The starting design is an antibody Fv that sits against a stretch of strands and loops on its target, a HicA family toxin from a type II toxin-antitoxin system of Methanomicrobiales. Every complex described here is a computed model, and every binding outcome is a prediction rather than a measurement.

Target: MSVLKCDAVTKALKKKGFVLVRGRSKHIVYFFVHDGKKSEIATHLSHNKQEINDALQREMAEQTYLSKTEFAEMVSCKIGYDELVARYVDLGLLQKD

Starting design: VH: EVQLVQSGAEVKKPGSSVKVSCKASGGSFIYYILSWVRQAPGQGLEWMGGIDSLKDTINYAQKFQGRVTITADESTSTAYMELSSLRSEDTAVYYCAREGLTYEDPDVSWGQGTLVTVSS VL: NFMLTQPHSVSESPGKTVTISCTRSSGSIKSDPVYWYQQRPGSAPTTVIYRDSERPSGVPDRFSGSIDSSSNSASLTISGLKTEDEADYYCQSYDSSTETVVFGGGTKLTVL

Predicted complex (target, then binder):
């Protein structure tokens, strides 16, 4: 079992191209943005948590098309923005330029 | 500090249509809520419909369903509202309003308004 | 759809505090964010509060917004009231069940 700090996850998401969006409801959603274009790659985070447990890490990893290990590597900055772009292009979630 | 600039005032005959534009500048046009709101002389604000770019939906107030069409051209950051089958009761100032949905662009801005006068 | 009910008018003296209520008729006021708009005569509305309690840049901190779950209402509070605050004020929220926007009927604030 591992636990990640909510602040570390949110900081990493912002560094890796996710934009924090507040929809009409009070849910907070991070959307991946590349070349000023929105995408369907999104992950949710509750603003009242200090720590992100193993179950939520798996859920967020799935939402961002990463394994749990890769998600942790994104948070620790072993996986960067350019690698995410390349992965998402390979998955057909972003268009090639 | 998003600015919304609307098209100019219009005088229309009953039964015709009007199309009002709303051009956004100074902000992102990718995650937003855009509403069309009208105000008849001496009356309150009345929502007509709008765009939720997060859900990719366009919704209309029941009163206007079938007469109003709302569109956007993201390449020009411009939204449009077209109201058909105009009646004298449609005489009003028509506003666009935009909320940015990102923390970097949280502004809620209003256009200057477009007076549409429907007269026989 | 639910309704948002505002008093038709309120008045208060300069320097005092006024509160304008916005009561939601059904469903929880907490379900959707509440917005407050100021409209001076002959002018377009401007936003003074968004998302319950946040102020746009340039809006003085004497404007504040709050939510009261027990009365199912939102409130706009203006402290240190100035004559320039004389305007119509509208609350607005979102009806998530119909995906439509609801405006309150508006409140005329008189500063005397």

Residues are numbered sequentially along each chain. VH Tyr31 and Leu54 rest against target Val21 and Phe31, while VH Ser53 and Asp56 hold target Lys38 through a backbone hydrogen bond and a salt bridge. In CDR-H3, VH Leu101 and Tyr103 pair backbone to backbone with target Arg22 and Leu20, respectively. VL Arg51 and Glu54 also meet target Arg22, and VL Tyr94 lies against target Arg24.

## Design 1

VH Thr102, in CDR-H3, touches target Val19. What does T102H do?

Prediction: The modelled interface improves, and this becomes the baseline. His102 keeps the contact with Val19, and neighbouring VH Tyr103 now reaches target His47. The larger ring may settle the loop more snugly against the strand.

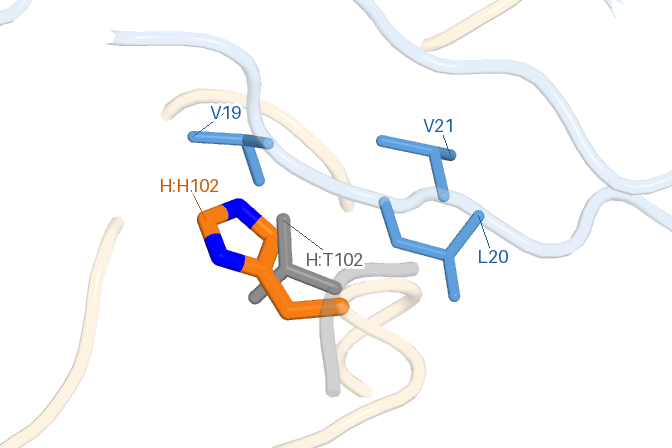
VH T102H, with the old side chain in gray, the new one in orange, and target Val19, Leu20 and Val21 in blue. These views use one predicted model apiece and draw its polar contacts as dashes; only those that persist from model to model count as bonds in the text.

## Design 2

VH Tyr31, in CDR-H1, lies against target Val21, Phe31 and Lys38. How does Y31N fare?

Prediction: It is predicted to bind far worse, and the baseline stays. The model finds no reliable placement for the binder. Asparagine is probably too small and polar to cover this largely hydrophobic patch.

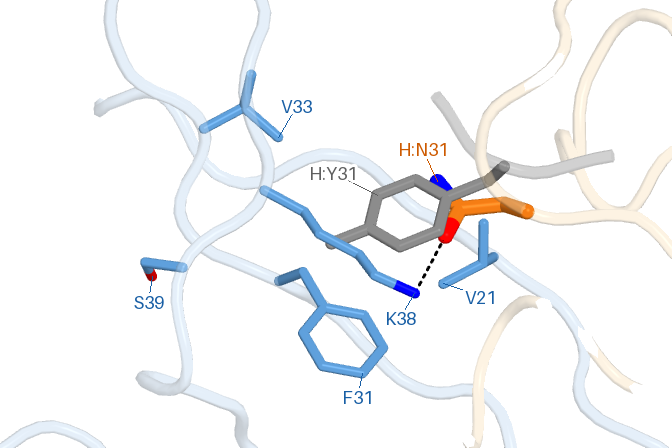
VH Y31N beside target Val21, Phe31, Val33 and Lys38.

## Design 3

VH Ile30 touches target Val33, Gly36 and Lys38, and VL Tyr94 touches target Arg24. VH Leu101 and Tyr103 bond to the target backbone, with Tyr103 also covering target Leu20, Arg22 and His47. What follows from VH I30V + L101N + Y103D + VL Y94P?

Prediction: The design is far inferior by the score and is set aside. Its contacts are uncertain. Losing both aromatic rings is a plausible cost, but no single change can be blamed.

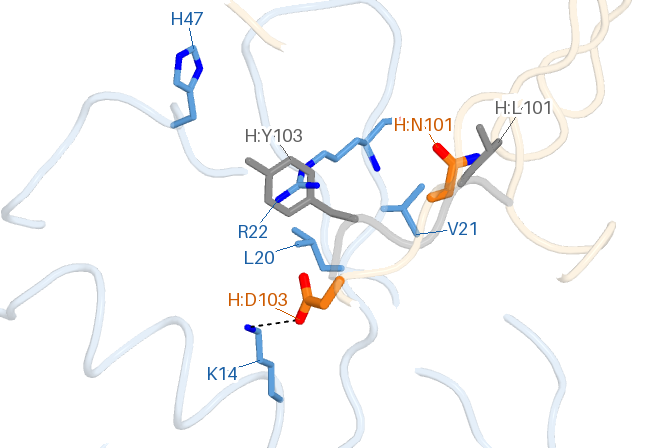
VH Y103D and L101N near target Leu20, Val21, Arg22 and His47.

## Design 4

VH Ile30 meets the target loop around Gly36, and VH Tyr103 lies over target Leu20 and Arg22. What is the effect of I30G + Y103E?

Prediction: The pair is predicted to diminish binding greatly and is dropped. No dependable complex emerges. Both changes remove nonpolar surface, and glycine may also loosen CDR-H1.

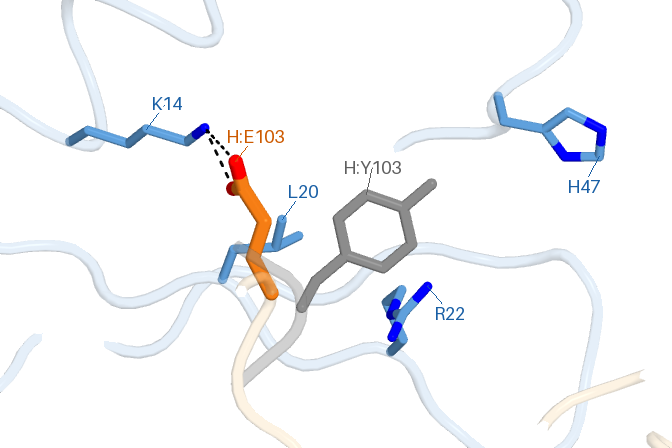
VH Y103E with target Lys14, Leu20, Arg22 and His47.

## Design 5

VH Tyr31 covers target Val21 and Phe31, while VL Tyr94, in CDR-L3, leans on target Arg24. How does VH Y31P + VL Y94A compare with the baseline?

Prediction: The modelled interface deteriorates sharply, and neither change is kept. The binder's position is unresolved. Neither replacement offers tyrosine's broad face, and proline may distort its loop.

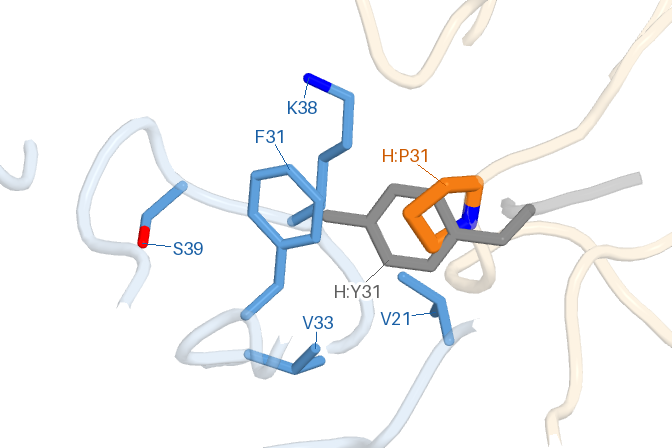
VH Y31P near target Val21, Phe31, Val33 and Lys38.

## Design 6

VH Ser53, in CDR-H2, has a backbone hydrogen bond with target Lys38, and VH Tyr103 contacts target Leu20, Arg22 and His47. What happens with S53Y + Y103T?

Prediction: Predicted binding is much worse, so the baseline holds. There is no trustworthy structure to inspect. Tyrosine might crowd Lys38, or threonine might cover too little of the strand.

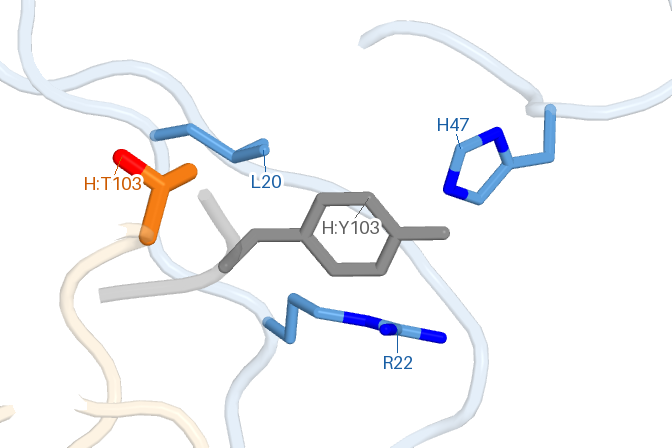
VH Y103T beside target Leu20, Arg22 and His47.

## Design 7

VH Leu101 pairs its backbone with that of target Arg22. What does L101R do?

Prediction: It is far inferior by the score and is discarded, with no settled binding arrangement. A backbone bond alone does not explain this sensitivity. One possibility is that the added positive charge is unwelcome near target Arg22 and Arg24.

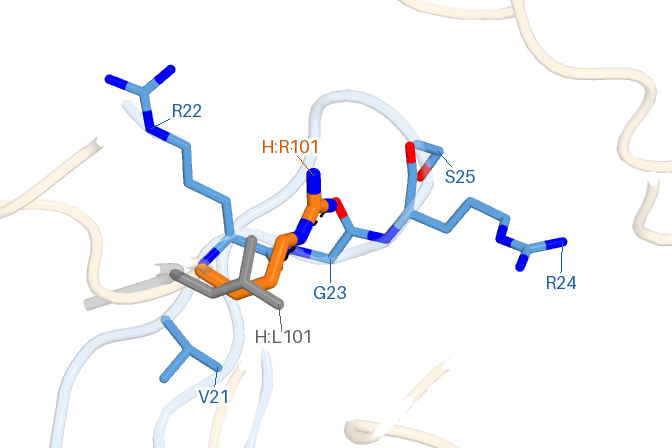
VH L101R with target Val21, Arg22, Gly23, Arg24 and Ser25.

## Design 8

VH Asp52, in CDR-H2, only grazes target Arg24, whereas VH Tyr103 lies along target Leu20 and Arg22. How does D52W + Y103Q fare?

Prediction: It is predicted to bind far worse, leaving the baseline in place. The new contacts cannot be read reliably. Trading an acid for a bulky ring near Arg24 could hurt, as could losing the tyrosine.

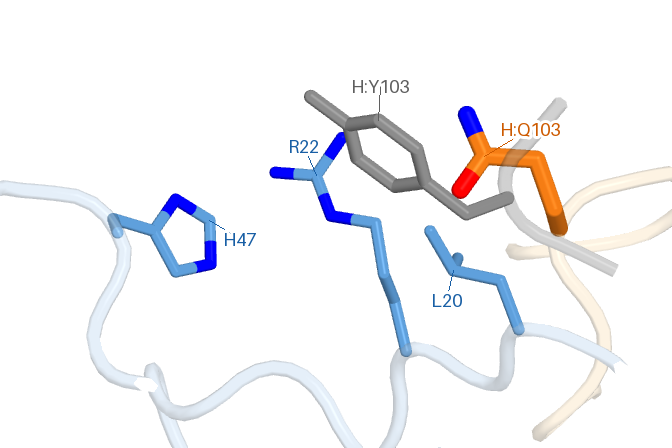
VH Y103Q near target Leu20, Arg22 and His47.

## Design 9

VH Tyr31 touches target Val21, Phe31 and Lys38, and VH Leu101 bonds to target Arg22. What comes of Y31M + L101I, both hydrophobic replacements?

Prediction: The modelled interface deteriorates greatly, and the pair is dropped. The binder takes no clear position. Hydrophobicity alone seems insufficient: methionine lacks a flat ring, and isoleucine branches close to the bonding backbone.

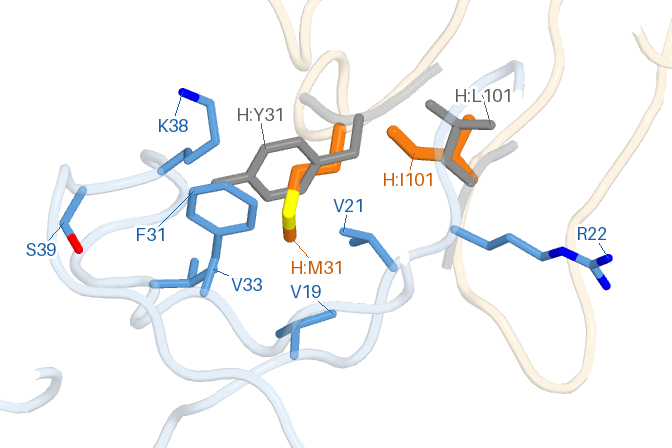
VH Y31M and L101I with target Val21, Arg22, Phe31 and Lys38.

## Design 10

VH Ile30, Tyr31 and Ser53 all meet target Lys38, while VH Leu101 pairs with target Arg22. What is the result of I30G + Y31F + S53T + L101D?

Prediction: Together they are predicted to diminish binding severely, and the baseline stands. No convincing complex forms in the model. Losing the hydrophobic side chains at VH 30 and 101 may matter, but the design says little about any change individually.

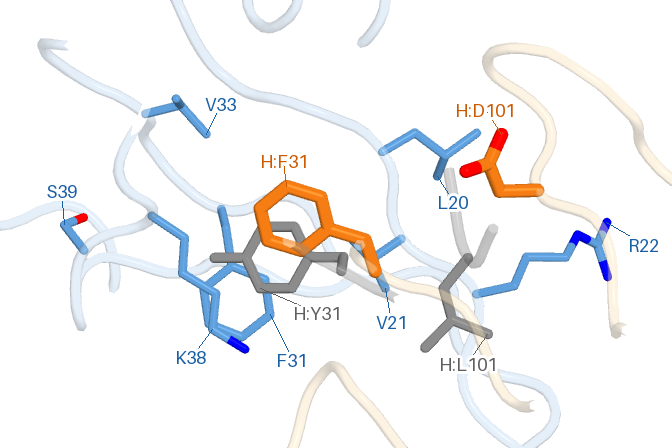
VH Y31F and L101D near target Val21, Arg22, Phe31 and Lys38.

## Design 11

VH Tyr31 contacts target Lys38 as well as Val21 and Phe31. How does Y31K compare?

Prediction: It is far inferior by the score and is not kept. Its placement is uncertain, but lysine would probably bring charge onto a nonpolar patch, next to another lysine.

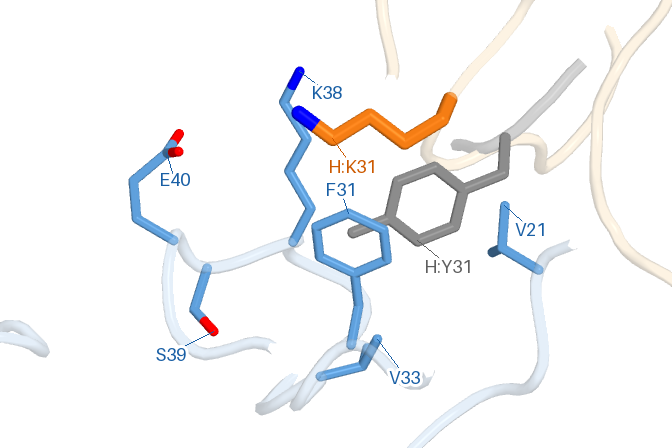
VH Y31K beside target Val21, Phe31, Lys38 and Glu40.

## Design 12

In CDR-H1, VH Tyr31 rests on target Val21, Phe31 and Lys38, and VH Ile33 just brushes target Arg24. What does Y31F + I33Q do?

Prediction: The pair is predicted to boost binding and joins VH His102 in the baseline. VH Phe31 keeps the tyrosine's contacts and adds target Val19 and Val33, while VH Gln33 settles against Arg24. VH Tyr103 gains target Ile28, though VH Ile30 loses target Lys38 and VH Glu104 loses target Lys14. A ring without the hydroxyl may fit the hydrophobic patch better, but either change could supply the gain.

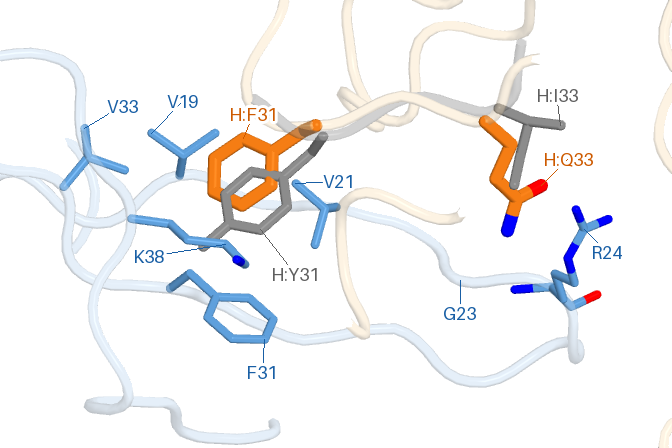
VH Y31F and I33Q with target Val19, Val21, Arg24, Phe31 and Val33.

## Design 13

VH Gln33 now touches target Arg24, and VH Tyr103 touches target Leu20, Arg22 and Ile28. What follows from Q33A + Y103E?

Prediction: The design is predicted to bind worse, so Design 12 remains the baseline. VH Ala33 makes no lasting contact. VH Glu103 keeps the backbone bond, still touches Leu20 and Arg22, and adds a salt bridge to Arg22, but loses Ile28. The new charge pair apparently does not repay the lost packing.

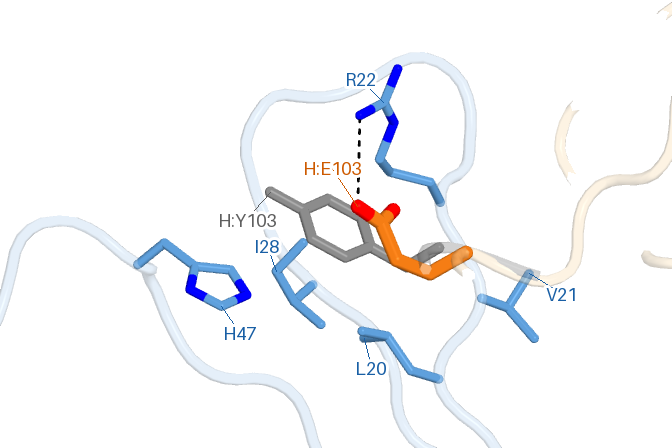
VH Y103E near target Leu20, Arg22, Ile28 and His47.

## Design 14

VH Gln33 and VL Pro33 both touch target Arg24, VH Leu54 meets target Val21 and Phe31, and VH His102 meets target Val19. How does VH Q33V + L54V + H102T + VL P33D fare?

Prediction: It is superior by the score and becomes the baseline. The new VH residues keep those contacts, and Val54 adds a backbone hydrogen bond with target Lys38. In CDR-L1, VL Asp33 forms a salt bridge with target Arg22, pairs backbones with Arg24 and touches Lys26.

Nearby, VL Lys30 and Asp32 gain hydrogen bonds to target Lys26 and Ser25, respectively. VL Arg51 loses its bonds to the backbone of target Arg22 and Gly23, and VL Glu54 loses its salt bridge to Arg22. An acid plausibly suits this basic stretch, although its contribution is not isolated.

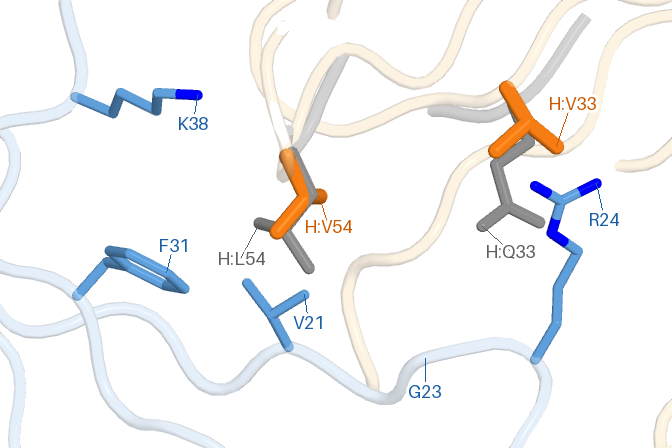
VH L54V and Q33V with target Val21, Arg24, Phe31 and Lys38.

## Design 15

VH Phe31 contacts target Val19, Val21, Phe31, Val33 and Lys38. What is the effect of F31V?

Prediction: The modelled interface deteriorates, and the baseline is unchanged. VH Val31 reaches only Val21 and Lys38. VH Ser53 loses its bond with Lys38, and VH Asp56 comes near the like-charged target Glu40. Valine seems too short to span the patch.

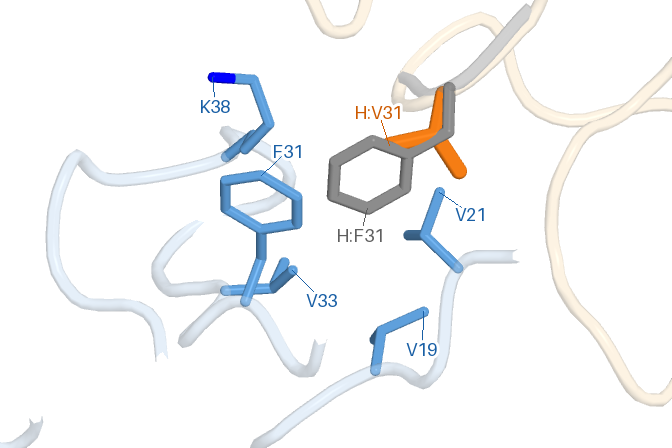
VH F31V beside target Val19, Val21, Phe31, Val33 and Lys38.

## What the target favors

Design 14 is the best overall and is predicted to bind far better than the start, with moderate confidence in its modelled interface. It differs from the start by VH Y31F + I33V + L54V + VL P33D, with VH 102 back at threonine.

Final design: VH: EVQLVQSGAEVKKPGSSVKVSCKASGGSFIFYVLSWVRQAPGQGLEWMGGIDSVKDTINYAQKFQGRVTITADESTSTAYMELSSLRSEDTAVYYCAREGLTYEDPDVSWGQGTLVTVSS VL: NFMLTQPHSVSESPGKTVTISCTRSSGSIKSDDVYWYQQRPGSAPTTVIYRDSERPSGVPDRFSGSIDSSSNSASLTISGLKTEDEADYYCQSYDSSTETVVFGGGTKLTVL

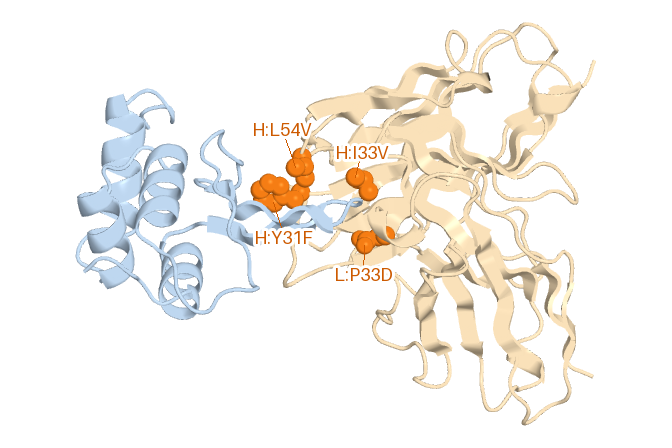
The final complex, with the target in pale blue, the binder in pale orange, and side chains that differ from the start as orange spheres.

The predictions most clearly favor an aromatic ring at VH 31, over the hydrophobic patch around target Val21 and Phe31. Asparagine, lysine and valine each do worse there as single changes. In the best design, aliphatic VH Ile30 and Val54 share that surface.

Along target Leu20 to Arg22, the predictions favor keeping the CDR-H3 backbone pairing, with leucine at VH 101 and tyrosine at VH 103. Every design replacing either does worse, though Tyr103 is never changed alone. VH 102 accepts threonine or histidine, with histidine ahead in the direct comparison.

Around this core, the best model meets basic target residues with acids: VL Asp33 with Arg22, VH Asp52 with Arg24, VL Asp52 with Lys26, VH Asp56 with Lys38, and VH Glu104 with Lys14. The predictions argue against placing positive charge at VH 31 or 101, and against giving up aromatic packing to gain a salt bridge.